# Fitting a minibinder to the ferric uptake regulation protein

This site on the ferric uptake regulation protein posed a problem of mixed chemistry. Nonpolar side chains lay beside arginines, tyrosines and glutamines, so a binder had to cover greasy surface without stranding charges or hydrogen-bonding groups away from water. Every structure and verdict here reflects a computational model's reading of the interface, and none came from the bench.

Target sequence: MEKPRRNTRQRQAVIEAMSEATEFRSAQKIHADMVAAGESIGLATVYRNLRSLAEEGYIDTLMAPDGESLYRACGHESHHHHIVCRRCLSSIEIHESDLESILQALVKKHGFSDVEHSIEIFGLCPQCQAEEGK

Starting binder, 73 residues: PPFNLYRYFDEEDRDVVERALRIAERYLSPEEARRFVLRVMILFGNQYGFDDYEAFLRFVRREAEELLRARAQ

The binder met the target through an early loop, the start of helix 1, helix 2 and the loop after it. All substitutions were in the binder, and each mutant was built on the incumbent, the best design up to that point.

## Helix 2 and the flanking loops

The first mutant changed phenylalanine 50 to aspartate in the loop after helix 2. Phe50 had rested against target Ala44 and Arg48, with its backbone hydrogen-bonded to that arginine. The substitution was predicted to be very harmful. No reliable binding pose emerged, suggesting that a negative charge could not replace nonpolar packing, even beside an arginine.

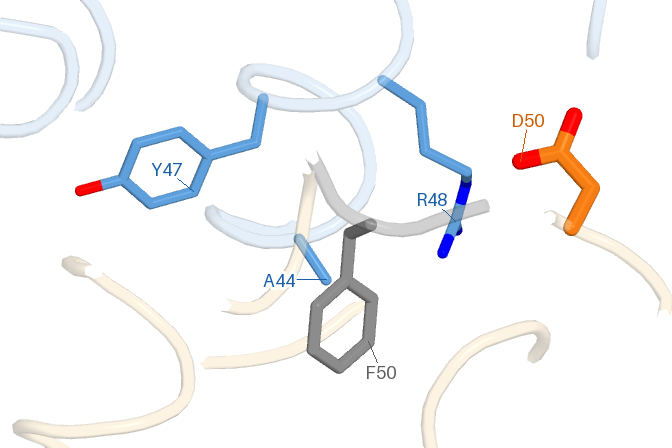
Phenylalanine 50 (gray) to aspartate (orange), overlaid on the earlier pose, with target Ala44, Tyr47 and Arg48 in blue. Dashes in these pictures mark polar contacts in a single prediction; the discussion ignores those that don't recur across predictions.

Next came asparagine 46 to aspartate in helix 2. Asn46 had lain against target Tyr47 and hydrogen-bonded to it, while its backbone bonded to target Ser69. This was predicted to be very helpful, and the mutant became the incumbent. Asp46 kept those contacts, packed against target Ser69, and added hydrogen bonds to target Tyr71 and the Ser69 backbone. A carboxylate probably suited this cluster of donors better than an amide did. Elsewhere, binder Met41 shifted from target Tyr47 to Ala44, and binder Phe50 stopped packing against target Arg48.

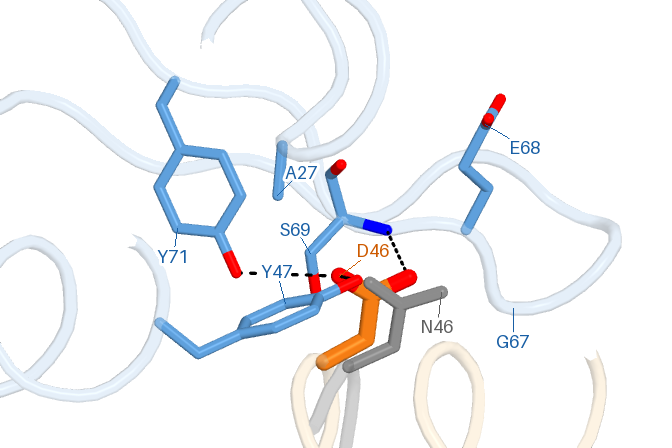
Asparagine 46 to aspartate, with target Tyr47, Ser69 and Tyr71 among its neighbours.

In the early loop, changing phenylalanine 9 to histidine altered a ring that had covered target Ala44. It was predicted to be severely harmful, and the binder could no longer be placed with confidence. The smaller, more polar imidazole was presumably a poor partner for alanine's methyl group.

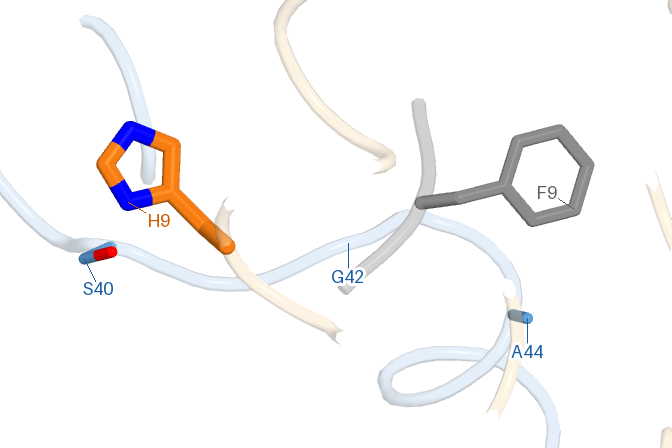
Phenylalanine 9 to histidine, overlaid on the earlier pose, with target Ser40, Gly42 and Ala44.

Changing phenylalanine 50 to tyrosine added a hydroxyl to a residue that touched target Ala44 and bonded through its backbone to target Arg48. The addition was predicted to be very harmful. Tyr50 lay against target Ala44, Tyr47 and Arg48, and binder Tyr53 gained a hydrogen bond to that arginine, but the backbone bond disappeared. Accommodating the hydroxyl may have displaced the loop.

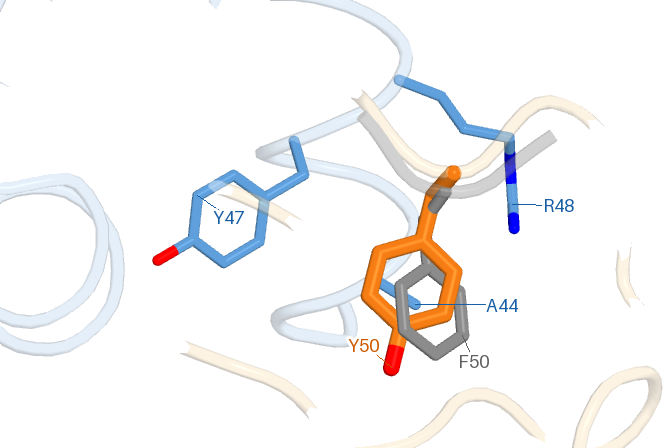
Phenylalanine 50 to tyrosine, beside target Ala44, Tyr47 and Arg48.

## The early loop and the face opposite target Leu43

One mutant paired tyrosine 8 to asparagine with glycine 45 to methionine. Tyr8 had leaned on target His31 and Leu43, bonding backbone to backbone with the leucine, while Gly45 in helix 2 grazed target Tyr47 and Tyr71. Together they were predicted to be strongly harmful. Asn8 kept only the backbone bond, and Met45 pressed against target Ala44 and Tyr47. Binder Phe9 and Met41 lost target Ala44, and binder Ile42 lost its bond to target Tyr47. Crowding by methionine, loss of the ring or both could have been responsible.

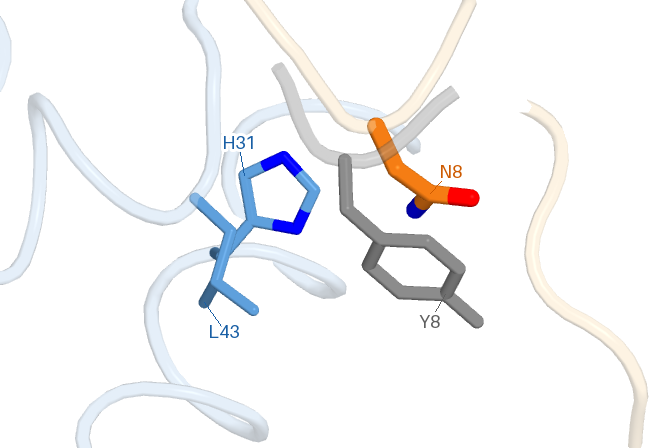
Tyrosine 8 to asparagine, beside target His31 and Leu43.

Another combined tyrosine 8 to isoleucine, aspartate 13 to glutamine and glycine 49 to tryptophan. Tyr8 had covered target His31 and Leu43, Asp13 in helix 1 had a salt bridge to target Arg48, and loop residue Gly49 skimmed target Tyr47 and Arg51. The set was predicted to be very harmful and gave no convincing complex. The lost ring, lost charge and added bulk were all plausible causes.

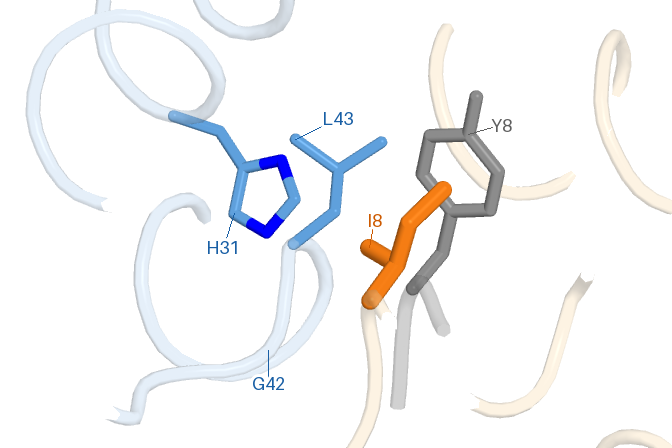
Tyrosine 8 to isoleucine, overlaid on the earlier pose, with target His31, Gly42 and Leu43.

Tyrosine 8 to phenylalanine, at the same ring contact, came with aspartate 10 to arginine and aspartate 46 to asparagine. Loop residue Asp10 had touched target Ile41 and hydrogen-bonded to target Gln10, Thr45 and the Gly42 backbone; Asp46 had engaged target Tyr47, Ser69 and Tyr71. Predicted to be severely harmful, the mutant had no dependable pose. It undid the earlier gain at position 46, and arginine probably could not replace Asp10 as a hydrogen-bond acceptor.

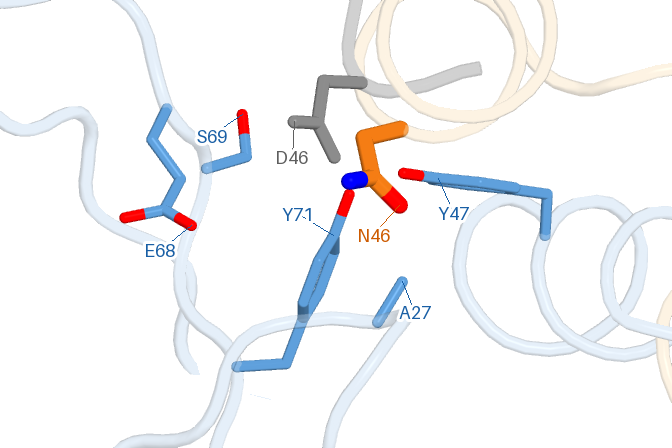
Aspartate 46 to asparagine, overlaid on the earlier pose, near target Tyr47, Ser69 and Tyr71.

Aspartate 10 to asparagine altered that same loop network, alongside isoleucine 42 to glutamate and tyrosine 53 to tryptophan. The backbone of Ile42 in helix 2 had bonded to target Tyr47, and Tyr53 in helix 3 had brushed target Arg48. This combination was predicted to be very harmful, and its placement was uncertain. Weakening the acceptor at 10 or introducing charge at 42 might explain it.

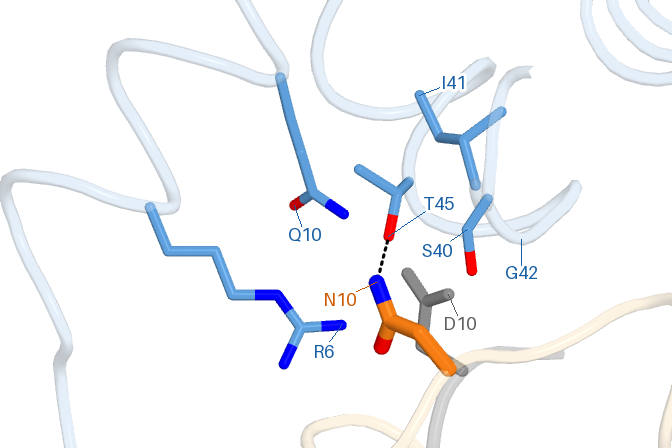
Aspartate 10 to asparagine, near target Gln10, Ile41, Gly42 and Thr45.

The following mutant changed phenylalanine 9 to arginine, aspartate 13 to glutamate and glycine 45 to serine. These residues had respectively covered target Ala44, paired with target Arg48 and grazed target Tyr47 and Tyr71. The changes were predicted to be strongly harmful, leaving no trustworthy pose. Losing the nonpolar ring at 9 was a likely contributor, given the histidine result.

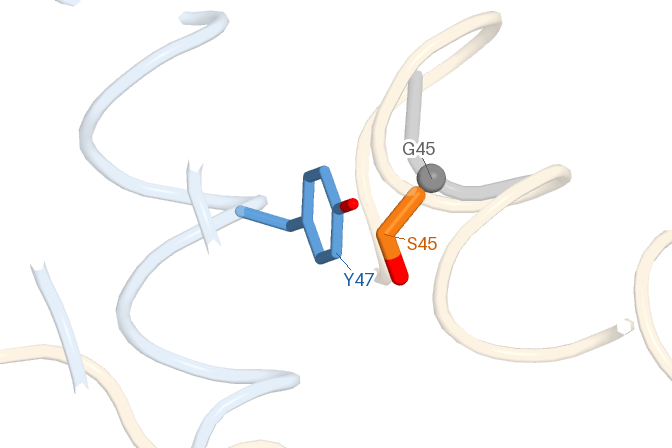
Glycine 45 to serine, overlaid on the earlier pose, beside target Tyr47.

## Along helix 2

Methionine 41 to leucine arrived with glutamine 47 to arginine and, in the following loop, aspartate 51 to asparagine. Met41 had sat against target Leu43 and Ala44, the Gln47 backbone had bonded to target Arg51, and Asp51 had just reached target Arg48. The trio was predicted to be helpful and was carried forward. Leu41 kept the same partners, binder Arg47 only brushed target Arg51, and binder Asn51 lightly touched target Arg48 and Arg51. These contacts did not explain the gain.

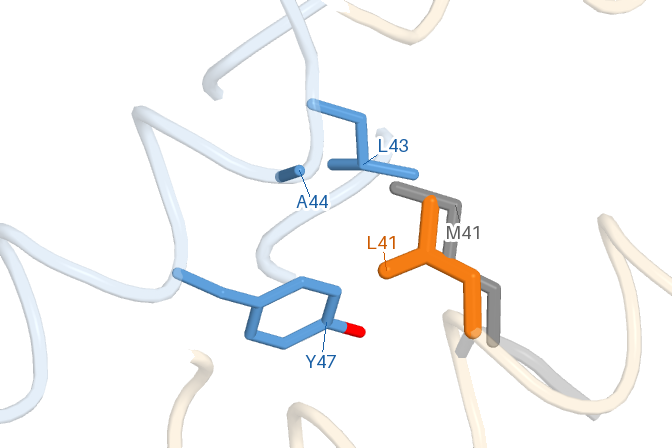
Methionine 41 to leucine, with target Leu43, Ala44 and Tyr47.

Around the helix's end, a mutant changed aspartate 46 to threonine, glycine 49 to proline and phenylalanine 50 to leucine. Asp46 had bonded to target Tyr47, Ser69 and Tyr71, Gly49 had skimmed target Tyr47 and Arg51, and Phe50 had covered target Ala44 and Arg48. The effect was predicted to be very harmful, with no clear docking. Removing the carboxylate or constraining the loop with proline could have sufficed, so leucine's own effect remained unknown.

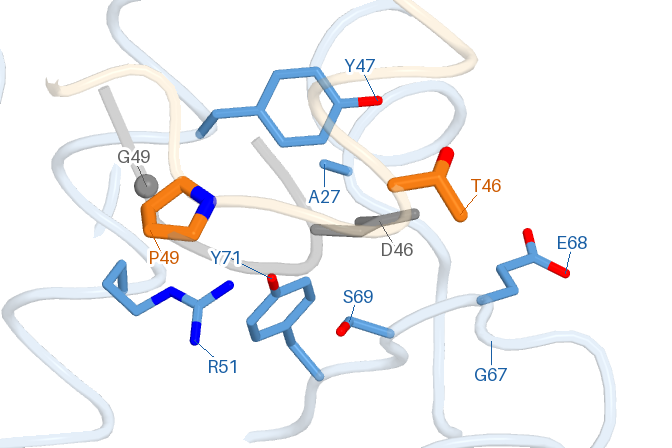
Aspartate 46 to threonine and glycine 49 to proline, near target Tyr47, Arg51, Ser69 and Tyr71.

Phenylalanine 9 to glutamine, isoleucine 42 to leucine and tyrosine 53 to lysine were tried together. Phe9 had covered target Ala44, Ile42 had contacted target Gln28 and Tyr47, and Tyr53 had brushed target Arg48. They were predicted to be severely harmful, and no credible pose resulted. A polar residue at 9 was again a suspect, though it was not isolated here.

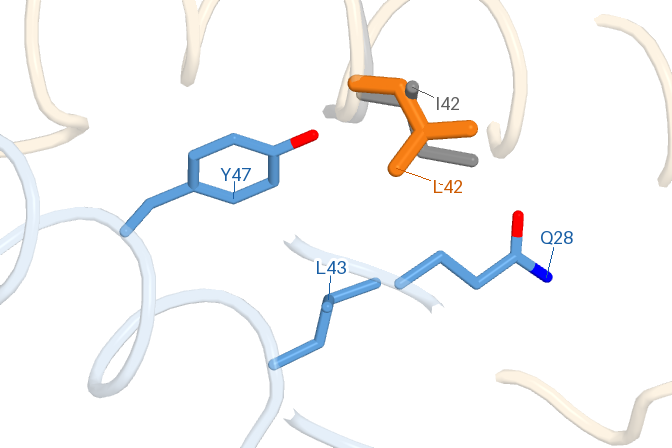
Isoleucine 42 to leucine, with target Gln28, Leu43 and Tyr47.

Leucine 38 to tyrosine and isoleucine 42 to valine lay one helical turn apart. Leu38 had scarcely reached target Leu43, while Ile42 packed against target Gln28 and bonded through its backbone to target Tyr47. The pair was predicted to be helpful and joined the incumbent. Tyr38 lay against target Leu43 and hydrogen-bonded to target Gln28, and Val42 preserved isoleucine's contacts. Tyrosine's reach and polar tip plausibly suited this mixed surface, although the smaller valine may also have contributed.

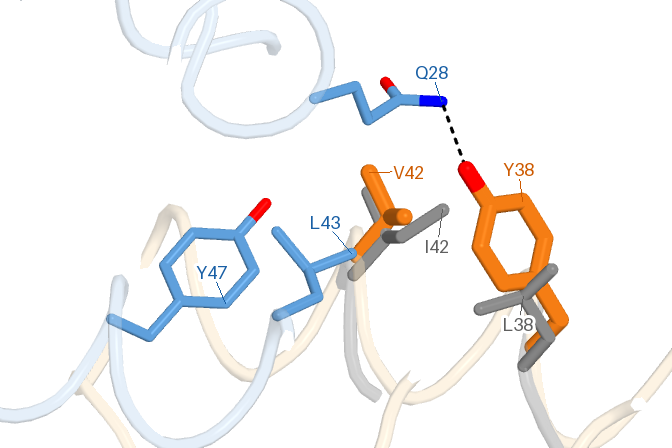
Leucine 38 to tyrosine and isoleucine 42 to valine, with target Gln28, Leu43 and Tyr47.

## The periphery and the loop facing target Arg48

Arginine 7 to alanine was paired with leucine 43 to lysine. Arg7 in the early loop had grazed target His31, Ile41 and Gly42; the binder's Leu43, in helix 2, had no persistent target contact. The changes were predicted to be harmless but offered no gain, so the incumbent stayed. Ala7 just reached target His31 and Lys43 found no steady partner, consistent with peripheral roles.

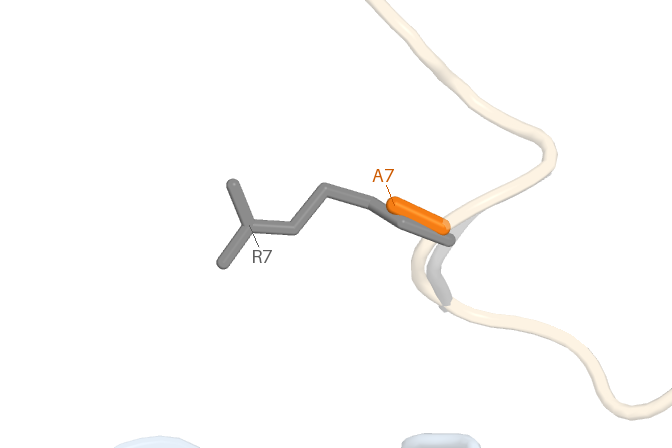
Arginine 7 to alanine, with no target residue near enough to draw.

Changing phenylalanine 50 to glutamine replaced the ring lying on target Ala44 and Arg48. This was predicted to be harmful. Gln50 packed against target Arg51 instead and lacked the backbone bond to target Arg48. Binder Asp46 gained a salt bridge to target Arg51, among other new contacts, but binder Asp10 lost target Gln10 and Ile41, and binder Tyr38 lost target Leu43. The polar amide apparently abandoned the ring's site and unsettled the wider interface.

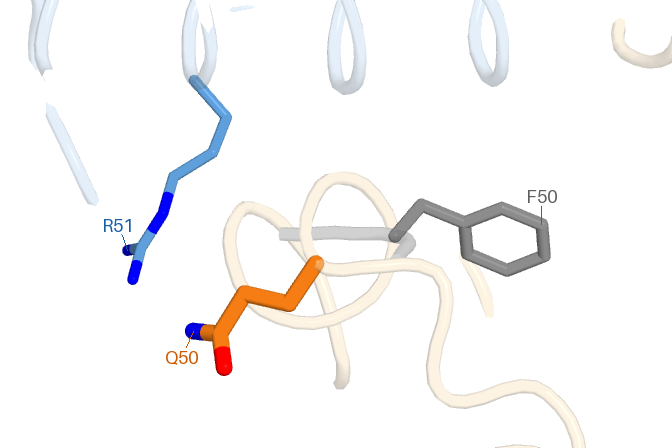
Phenylalanine 50 to glutamine, with the old binder overlaid on the new pose, beside target Arg51.

Serine 29 to glycine in a loop came with alanine 64 to leucine and leucine 67 to tyrosine in helix 3. None of the original residues had steadily touched the target. The mutant was predicted to be neutral and was not kept. Its new residues also stayed off the interface, which probably explained the indifference.

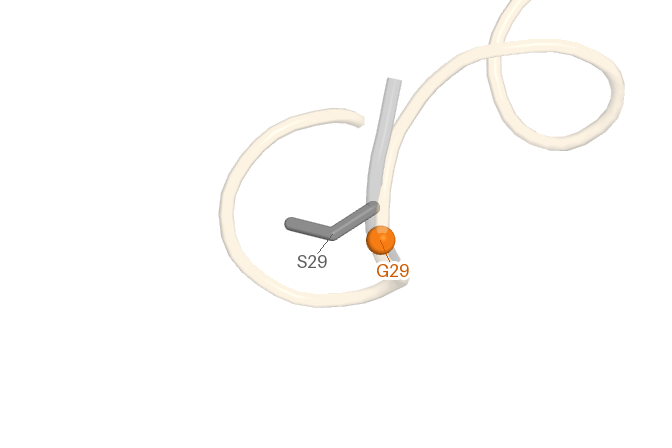
Serine 29 to glycine, with no target residue close enough to show.

Glutamate 65 to proline altered another helix 3 position without a lasting target contact. It was predicted to be harmless, and the incumbent stood. Pro65 made no steady contact either. Proline usually strains a helix, so this interface verdict should not be read as reassurance about folding.

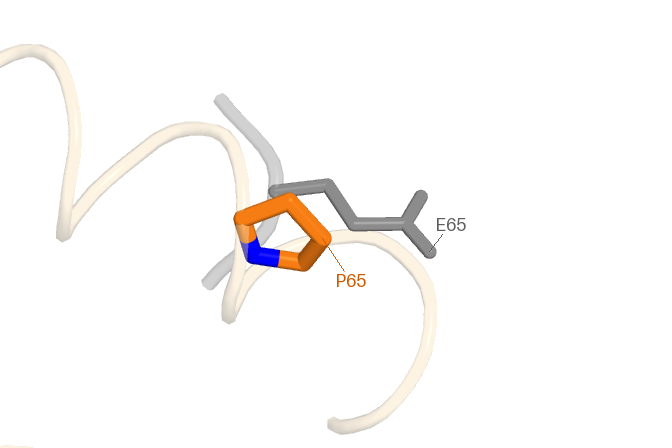
Glutamate 65 to proline, with no target residue within drawing range.

Another mutant combined tyrosine 8 to glutamine, glutamate 11 to tyrosine and phenylalanine 50 to aspartate. Tyr8 had covered target His31 and Leu43, Glu11 in helix 1 had brushed target Arg6, and Phe50 had engaged target Ala44 and Arg48. The combination was predicted to be very harmful. Gln8 retained only a backbone bond to target Leu43, Tyr11 had no steady partner, and Asp50 merely grazed target Arg51. Binder Asp10 also lost target Ile41. Stripping nonpolar packing from both loops was the likely cause.

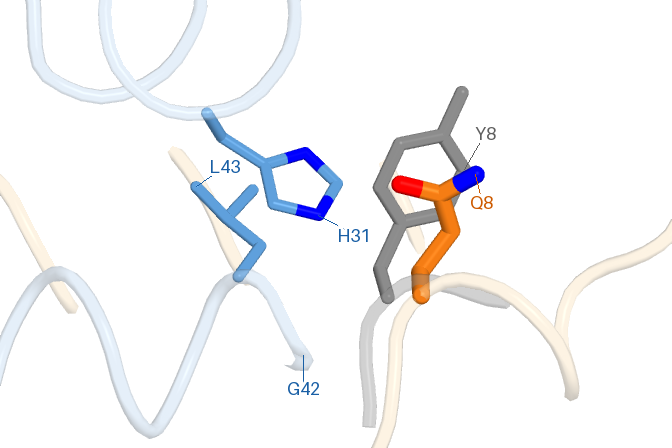
Tyrosine 8 to glutamine, with target His31, Gly42 and Leu43.

Phenylalanine 50 to methionine came with glutamate 18 to aspartate in helix 1 and alanine 64 to leucine in helix 3. Only Phe50 had steady partners, target Ala44 and Arg48. Predicted to be harmless without improving matters, the mutant was not adopted. Met50 packed against target Ala44 and Tyr47 and kept the backbone bond to target Arg48, suggesting that a flexible nonpolar chain could stand in for the ring.

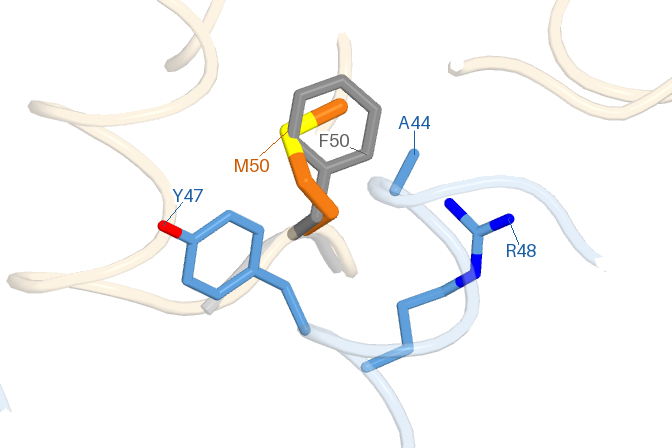
Phenylalanine 50 to methionine, with target Ala44, Tyr47 and Arg48.

## The whole interface

The best design carried Tyr38, Leu41, Val42, Asp46, Arg47 and Asn51. It was predicted to be far better than the start, with a confidently modelled interface.

Final sequence: PPFNLYRYFDEEDRDVVERALRIAERYLSPEEARRFVYRVLVLFGDRYGFNDYEAFLRFVRREAEELLRARAQ

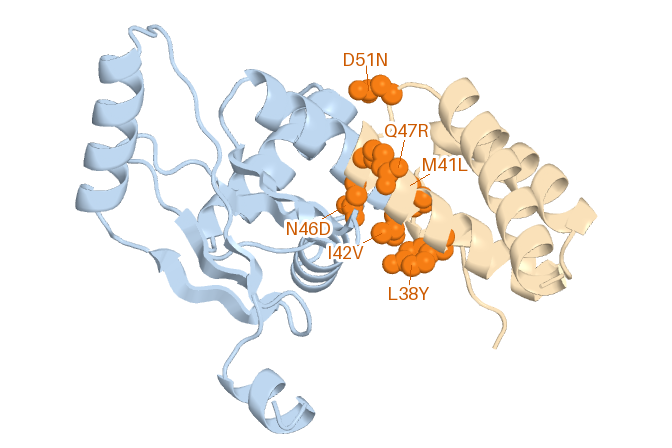
The final complex, with the target pale blue, the binder pale orange and side chains differing from the start as orange spheres.

The predictions favored acidic binder residues facing the target's donors and charges. The clearest case was Asp46, against target Tyr47, Ser69 and Tyr71. Binder Asp10 bonded to target Gln10, Gly42 and Thr45, and binder Glu12 and Asp13 paired with target Arg48, though none of these was tested alone.

They also favored nonpolar cover over target Leu43 and Ala44, supplied by binder Tyr8, Phe9, Tyr38 and Leu41, with Tyr38 and Val42 meeting target Gln28. Binder position 50 did best with phenylalanine or methionine, which preserved its backbone bond to target Arg48. The choices to avoid, on these predictions, were polar groups at binder positions 9 and 50, loss of the carboxylate at 46 and, less certainly, loss of the ring at 8 or the aspartates at 10 and 13.